Recognition of a Rhododendron cystatin domain by a helical minibinder

The surface that this binder covers on a cystatin domain-containing protein from Rhododendron combines the polar face of a helix with neighboring strands and loops, where aromatic and aliphatic side chains lie among charged ones. The binder is a 76-residue protein with three helices. All structures and binding effects described here are predicted by computation, and none is measured.

Target sequence: MQGFDVGDIPGYVFVPVRPFVLYCRESLERIEGYAKFALDDYNKRNNTTYQIVKALKANVDVRTYYITFQVKDMAGSGSGSPTLNFQAKVETFQGQETVLFVAPEP

Starting binder: SKYRKYLRVLNIIKNQAKEYVKDEDVEKLSLEEKEKIEEKFYKKNKKYVKKVKKELGYEEIKIDKEDYEIVFNYLF

Computed backbone of the complex, before any changes:
């Protein structure tokens, strides 16, 4: 029962930003990978040494991810390195990852 | 446009997935059950997607498991 042929497929639909569910280890690991990619870009551009702690939440618009994640500053040395949140917007399309935005959460 | 071709393939997958889960009471599914449904559909649907891409001339468009996760994020 394939109810559609390619000639009957509707045109492209704008897809609103939706929460991306981090309910399985594979998805969480993937999202954290994108966050780390963005954080590495930030560290290089800003000469910082932040390291990801964990992803907190994500939203998605097709292949564009909006990720909120916790980091720690490795430059703080030793005890009591505080954590803070970052936000990143990462596009993943056809094997390419692009950091569209990355910064500390205000 | 490569992105438009991608969206067309993604929409085809979405329509197939919607039919696949049409009899499920999504609100009553556990996270584990949702994950199993997604994995089973992904494994079954790959051959069909390959065929459709060939018929459309869209062989350059890569579709992977992440695309299916995005699709089910709209359904679940």
């Amino acid at each position: 029962m394939q109810g559609f042929d390619v000639g009957d497929i509707p045109g492209y639909v704008f897809v609103p930003v939706r929460p991306f569910v981090l309910y399985c280890r594979e998805s969480l690991e993937r999202i954290e990978g994108y966050a780390k990619f963005a954080l590495d870009d930030y560290n290089k551009r800003n000469n910082t040494t932040y390291q990801i702690v964990k992803a907190l939440k994500a939203n998605v618009d097709v292949r564009t991810y909006y990720i909120t994640f916790q980091v720690k500053d490795m430059a703080g040395s030793g005890s009591g390195s505080p954590t803070l949140n970052f936000q990143a917007k990462v596009e993943t399309f056809q094997g390419q990852e692009t950091v569209l935005f990355v910064a500390p959460e205000p | 446009s490569k992105y438009r071709k991608y969206l067309r393939v993604l929409n085809i997958i979405k329509n197939q997935a919607k039919e696949y889960v049409k009899d499920e009471d999504v609100e009553k599914l556990s996270l584990e059950e949702k994950e199993k449904i997604e994995e089973k559909f992904y494994k079954k649907n790959k051959k069909y997607v390959k065929k459709v891409k060939k018929e459309l001339g869209y062989e350059e468009i890569k579709i992977d498991k992440e695309d299916y996760e995005i699709v089910f994020n709209y359904l679940f």

At the start, the binder's first helix lies against target Val62, Arg63 and Phe93, its second meets target Tyr23, and its third reaches target Arg18, Phe20, Arg30 and Arg63. Each candidate is made from the best design so far, called the parent, and compared with it. Mutated residues always belong to the binder.

The first candidate has glutamine in place of Glu35 and serine in place of Asn73. Glu35, in the second helix, rests against target Tyr23. Asn73, in the third, touches target Phe20 and hydrogen-bonds to the backbone of target Pro19 and Val21. The candidate ranks higher and becomes the parent. Gln35 keeps the tyrosine contact, while Ser73 makes a backbone hydrogen bond with target Arg18. A neutral amide may be easier to bury against a ring than a carboxylate, but neither mutation is tested alone.

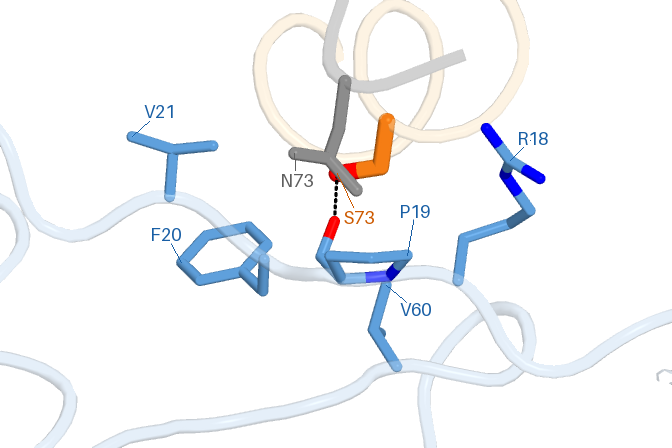
Serine (orange) in place of Asn73 (gray), with target residues including Arg18, Phe20 and Val21 in blue. In every panel, a dashed line is a polar contact in that particular model; the text follows the consensus of the predictions, so the two can differ.

Next come glycine in place of Glu59, a loop residue without lasting target contact, and arginine in place of Tyr74, which lies against target Arg18 from the third helix and hydrogen-bonds to the backbone of target Val62. Predicted affinity is essentially unchanged, so the parent stays. Gly59 remains out of contact. Arg74 still touches target Arg18 and bonds to the backbone of target Val15 and Pro16, perhaps an even exchange.

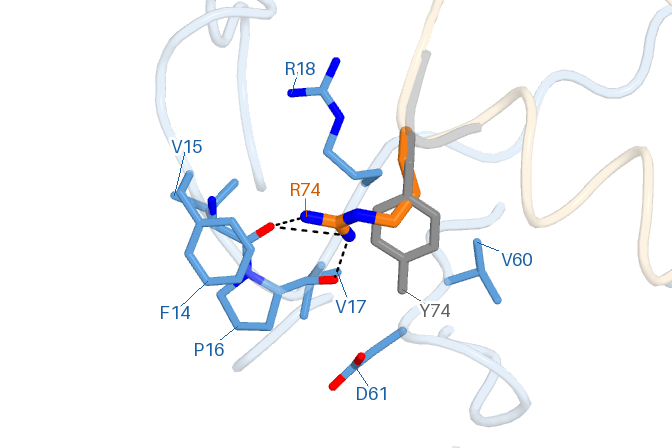
Arginine in place of Tyr74, shown with target Val15, Pro16 and Arg18.

The third candidate carries methionine in place of Gln35, arginine in place of Glu60 and leucine in place of Phe76. Gln35 contacts target Tyr23, while the two loop residues only graze target Gln94 and Arg18, respectively. The calculation disfavors the combination, and it is dropped. Met35 and Arg60 touch what their predecessors touched, and Leu76 has no persistent partner. These small differences do not explain the loss.

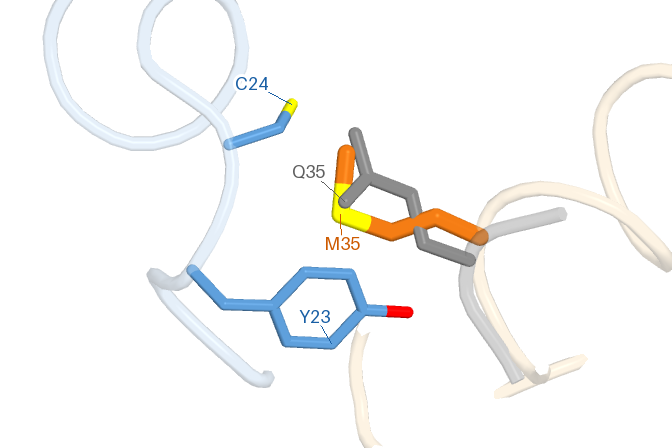
Methionine in place of Gln35, with target Tyr23 and Cys24.

Arginine in place of Tyr74, beside target Arg18, now returns with two mutations in the first helix: arginine in place of Tyr3, which rests on target Phe93, and tyrosine in place of Leu10, which scarcely reaches target Val62. The result is a predicted gain, and all three are kept. Arg3 retains the ring contact and adds a salt bridge to target Glu91, Tyr10 settles against target Val62, and Arg74 again bonds to the target backbone. Since Arg74 brought no evident benefit earlier, the first-helix mutations are the likelier cause.

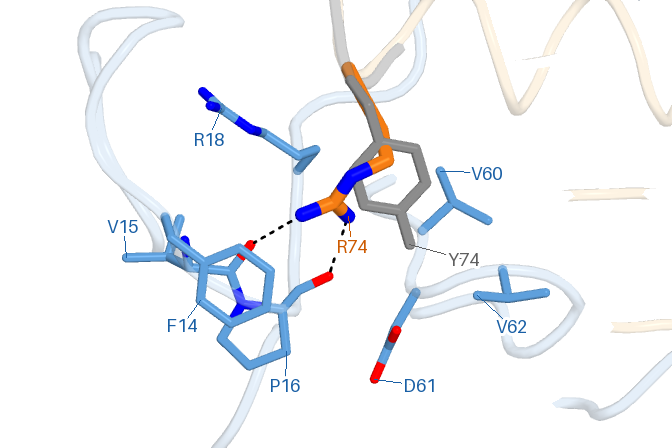
Arginine in place of Tyr74, with target Val15, Pro16, Arg18 and Val62.

The fifth candidate has phenylalanine in place of Arg3, the neighbor of target Glu91 and Phe93, with glutamine in place of Glu66 and leucine in place of Glu69. Both glutamates, in the third helix, form salt bridges with target Arg30. Glu66 also pairs with target Arg63 and hydrogen-bonds to target Tyr34 and Tyr65, while Glu69 bonds to target Ser27. This candidate ranks far lower and is discarded. It cannot be placed reliably on the target, plausibly because the target arginines lose oppositely charged partners.

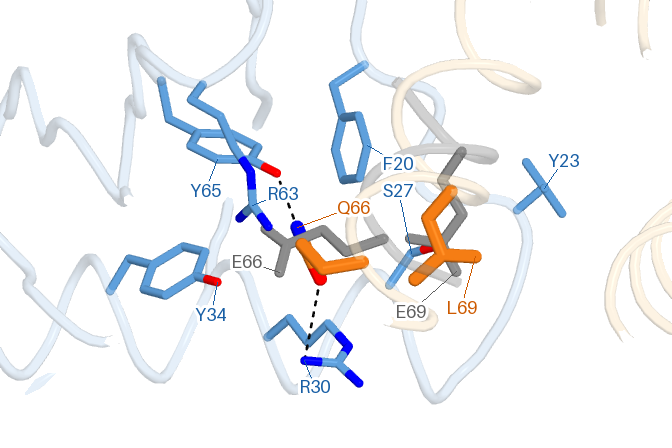
Glutamine in place of Glu66 and leucine in place of Glu69, with target Ser27, Arg30, Tyr34 and Arg63.

Another candidate puts proline in place of Lys2, leucine in place of Asp64 and glycine in place of Glu66. Lys2, in the first helix, touches target Phe93 and Gln94; the loop residue Asp64, like Glu66, pairs with target Arg63. Predicted affinity decreases sharply, and the parent stands. Again no dependable binding geometry emerges. Removing the acids is a likely cause, although proline and glycine can also weaken helices.

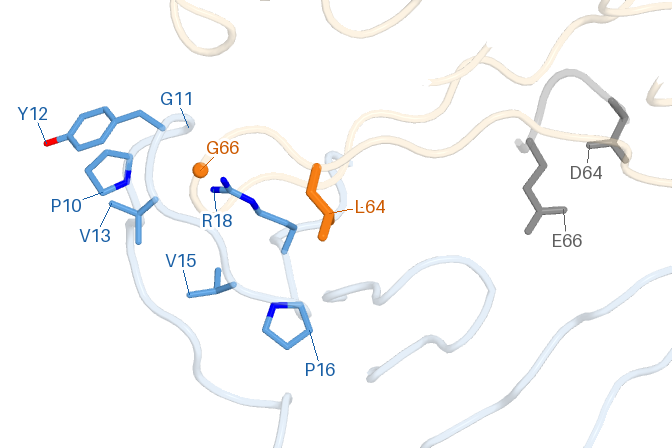
Glycine in place of Glu66 and leucine in place of Asp64, overlaid on the parent's pose, with target Tyr12, Val15 and Arg18.

The seventh candidate combines leucine in place of Glu69, the partner of target Ser27 and Arg30, with valine in place of Ile70, which sits against target Val60, Val62, Arg63 and Tyr65. A predicted loss follows, and neither is kept. Leu69 preserves a contact with target Phe20 but cannot make the polar bonds, and the shorter Val70 reaches only the target valines. Either deficit could account for the result.

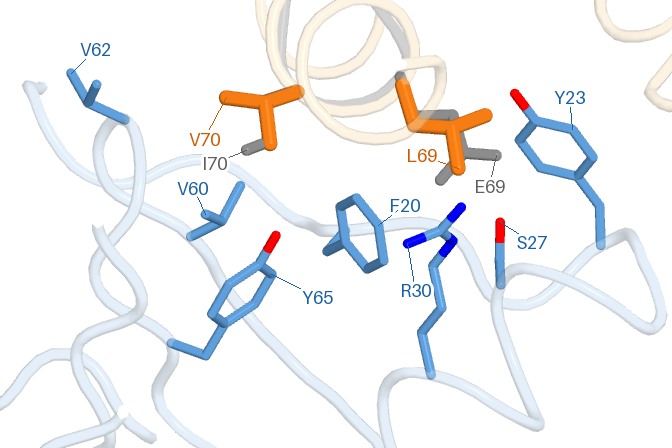
Valine in place of Ile70 and leucine in place of Glu69, with target Phe20, Arg30, Val60 and Val62.

Glutamate in place of Arg3 reverses the charge facing target Glu91, and valine in place of Leu31 shortens a second-helix residue touching target Tyr23. The candidate ranks about level with the parent, which is retained. Glu3 loses the salt bridge but still lies on target Phe93, and Val31 still meets the tyrosine. That salt bridge therefore seems to contribute little.

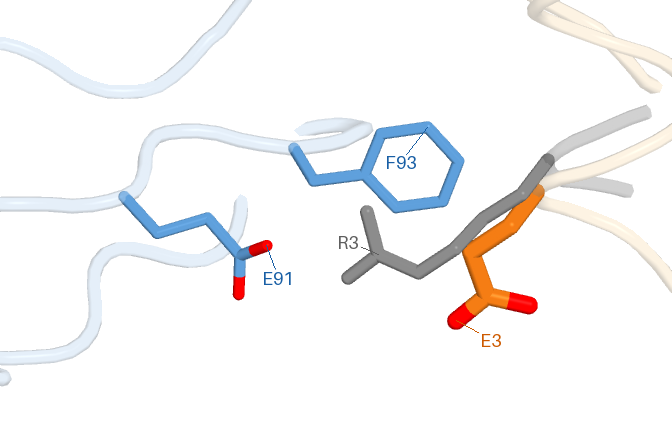
Glutamate in place of Arg3, with target Glu91 and Phe93.

The ninth candidate has asparagine in place of Arg3, beside target Glu91 and Phe93, and proline in place of Glu69, beside target Phe20, Ser27 and Arg30. It is strongly disfavored by the calculation and set aside. Its position on the target is too uncertain to assign contacts. Because position 3 has tolerated a charge reversal, suspicion falls on the proline, which removes a carboxylate and probably distorts the third helix.

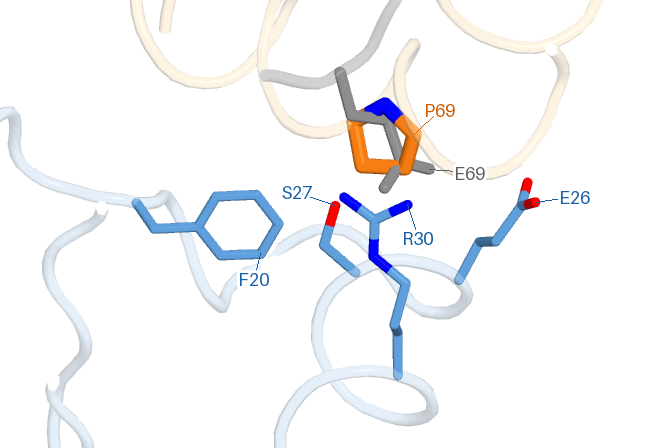
Proline in place of Glu69, with target Phe20, Ser27 and Arg30.

Leucine in place of Lys2 is then paired with valine in place of Glu38. Lys2 lies along target Phe93 and Gln94, and Glu38, in the second helix, touches and hydrogen-bonds to target Tyr23. Predicted affinity increases, making this the new parent. Leu2 rests on target Phe93 and Val38 on target Tyr23. Nearby, binder Arg3 switches its salt bridge to target Asp61, and binder Tyr6 bonds to the backbone of target Gln94. Nonpolar side chains may cover the two rings at less cost in lost hydration than charged ones, though their separate shares are unknown.

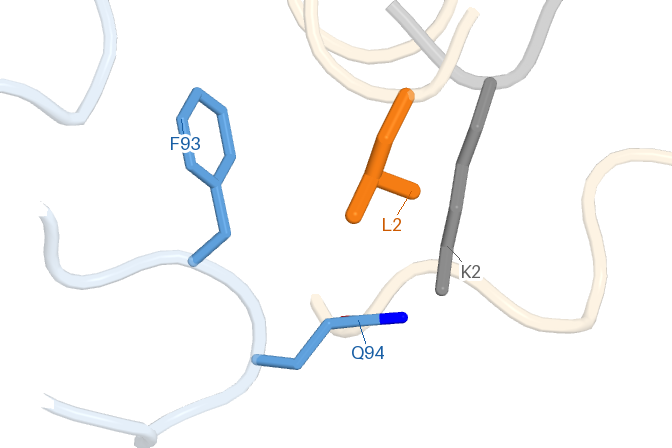
Leucine in place of Lys2, with target Phe93 and Gln94 and the earlier binder overlaid on the new pose.

The eleventh candidate has isoleucine in place of Val9, phenylalanine in place of Tyr68 and tyrosine in place of Arg74. Of these helical residues only Arg74 consistently touches the target, lying against the similarly charged Arg18. The calculation shows no clear preference, and the parent remains. Ile9 and Phe68 stay out of contact, while Tyr74 meets target Arg18 and bonds to the backbone of target Pro16. Either large side chain appears acceptable at position 74.

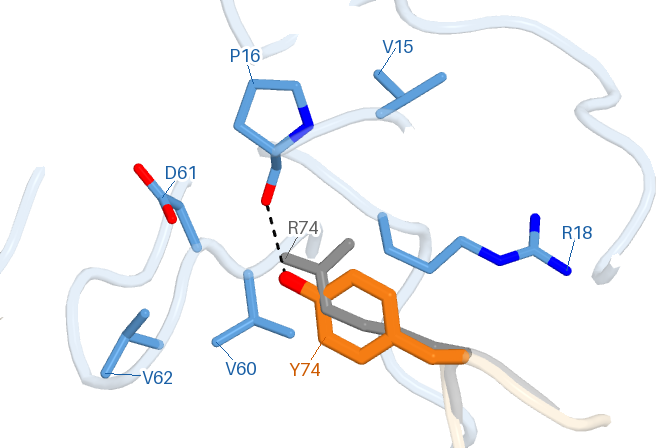
Tyrosine in place of Arg74, with target Pro16 and Arg18 and the parent overlaid on the new pose.

Tyrosine in place of Arg74, next to target Arg18, is also tried with isoleucine in place of Lys62 and histidine in place of Ser73. Lys62, in a loop, makes a backbone hydrogen bond with target Gln94. Ser73 by now nestles against target Phe20 and Val21 and hydrogen-bonds to target Val21 and Tyr23. The candidate ranks lower and is not adopted. Ile62 keeps the backbone bond and Tyr74 the arginine contact, but His73 loses the bonds to target Tyr23, suggesting that its ring fits less well than serine.

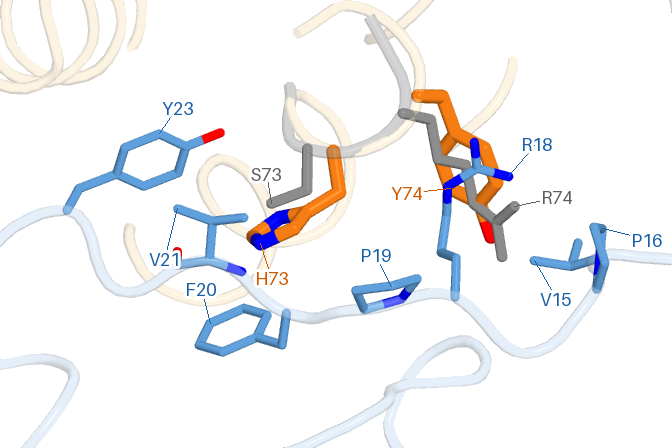
Histidine in place of Ser73 and tyrosine in place of Arg74, with target Arg18, Phe20, Val21 and Tyr23 and the parent overlaid.

The thirteenth candidate joins the same tyrosine in place of Arg74 to valine in place of Ile70, whose neighbors are now target Phe20, Val60, Val62 and Tyr65. The predicted loss is large, and the parent is kept. Val70 misses both aromatic rings, and Tyr74 leaves target Arg18 for target Tyr12, Asp61 and Val62. As tyrosine was tolerated in the eleventh candidate, the smaller valine is the likelier cause, perhaps by letting the helix shift.

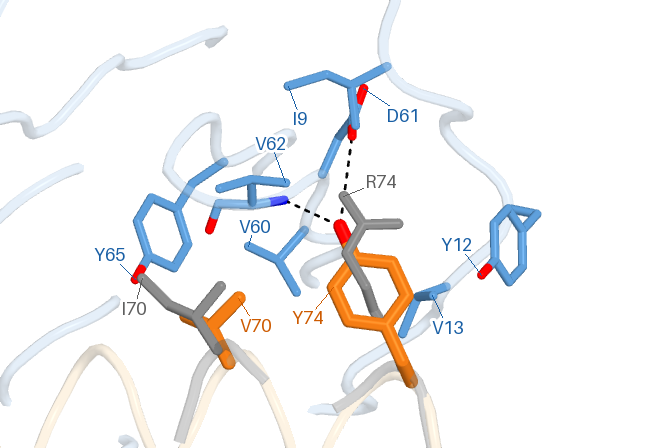
Tyrosine in place of Arg74 and valine in place of Ile70, with target Tyr12, Val60, Asp61 and Val62 and the parent overlaid.

Next are tryptophan in place of Glu69 and valine in place of Phe72. Glu69 engages target Phe20, Tyr23, Ser27 and Arg30, whereas Phe72, a turn along the helix, just brushes target Tyr23. The pair ranks far below the parent and is dropped. Trp69 touches only target Tyr23, and Val72 makes no lasting contact. Aromatic bulk apparently cannot replace the glutamate's salt bridge and hydrogen bonds.

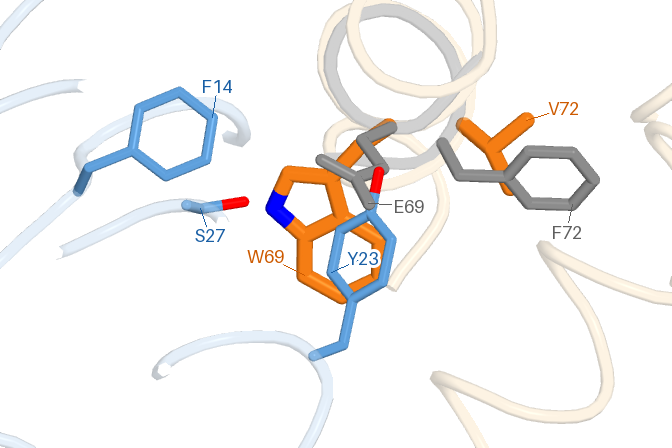
Tryptophan in place of Glu69 and valine in place of Phe72, with target Phe14, Tyr23 and Ser27 and the parent overlaid.

The fifteenth candidate has glutamate in place of Lys65, aspartate in place of Arg74 and histidine in place of Phe76. Lys65, in the third helix, pairs with target Glu26, Arg74 lies against target Arg18, and Phe76 now touches target Tyr23. Predicted affinity decreases, so none is carried forward. All three new residues lack stable target contacts, which probably explains the loss. Even Asp74 fails to pair with the oppositely charged target Arg18.

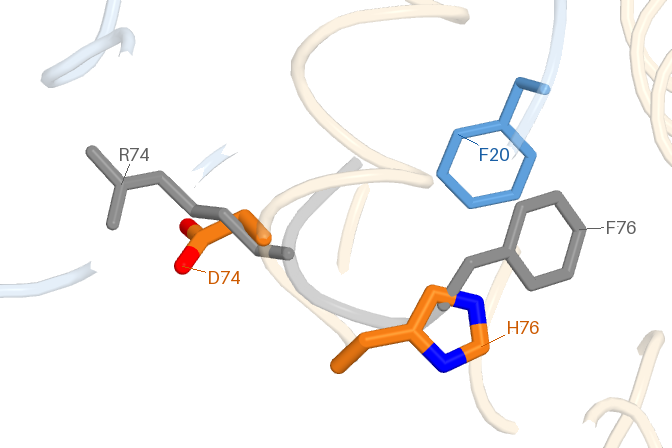
Aspartate in place of Arg74 and histidine in place of Phe76, with target Phe20 and the parent overlaid.

A further candidate carries tyrosine in place of Arg3, asparagine in place of Lys34 and tryptophan in place of Ile70. Arg3 contacts target Asp61, Val62 and Phe93, Lys34 in the second helix touches target Tyr23, and Ile70 occupies the nonpolar patch around target Val60. The calculation strongly disfavors it, and gives no trustworthy arrangement of the complex. Tryptophan may be too bulky for that patch, although the other mutations could contribute.

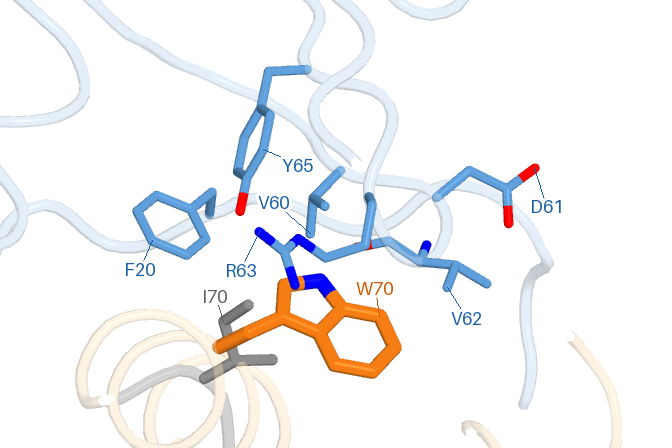
Tryptophan in place of Ile70, with target Phe20, Val60, Val62 and Tyr65.

The best design overall is the tenth candidate, which ranks far higher than the start and has a confidently predicted interface. It carries the new residues Leu2, Arg3, Tyr10, Gln35, Val38, Ser73 and Arg74.

Final binder: SLRRKYLRVYNIIKNQAKEYVKDEDVEKLSLEEKQKIVEKFYKKNKKYVKKVKKELGYEEIKIDKEDYEIVFSRLF

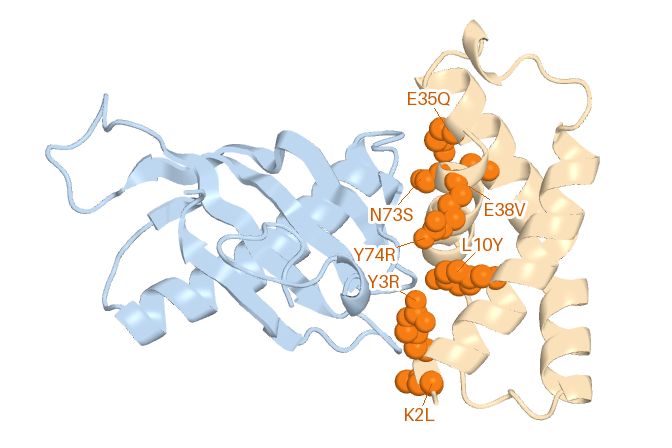
The final complex, with the target pale blue, the binder pale orange and side chains that differ from the start as orange spheres.

The predictions favor a binder whose third helix supplies acids beside a closely fitted nonpolar side chain. Glu66 and Glu69 engage target Arg30 and nearby hydroxyl groups, while Asp64, Glu66 and Asp67 surround target Arg63. Ile70 fits among target Phe20, Val60, Val62 and Tyr65, and the small, polar Ser73 bonds to the loop bearing target Tyr23. Around this center, the favored combinations bring uncharged Gln35 and Val38 to target Tyr23, Leu2 to target Phe93, and Tyr6 and Tyr10 to target Val62. Binder position 3 appears to accept either charge, and position 74 arginine or tyrosine.

The predictions argue against removing the acid at 66 or 69, shrinking or enlarging Ile70, and putting proline or glycine into the contacting stretch of the third helix. They also disfavor candidates with histidine at 73, or with acids at 65 and 74. Because every candidate combines mutations, each of these single-position preferences remains an inference.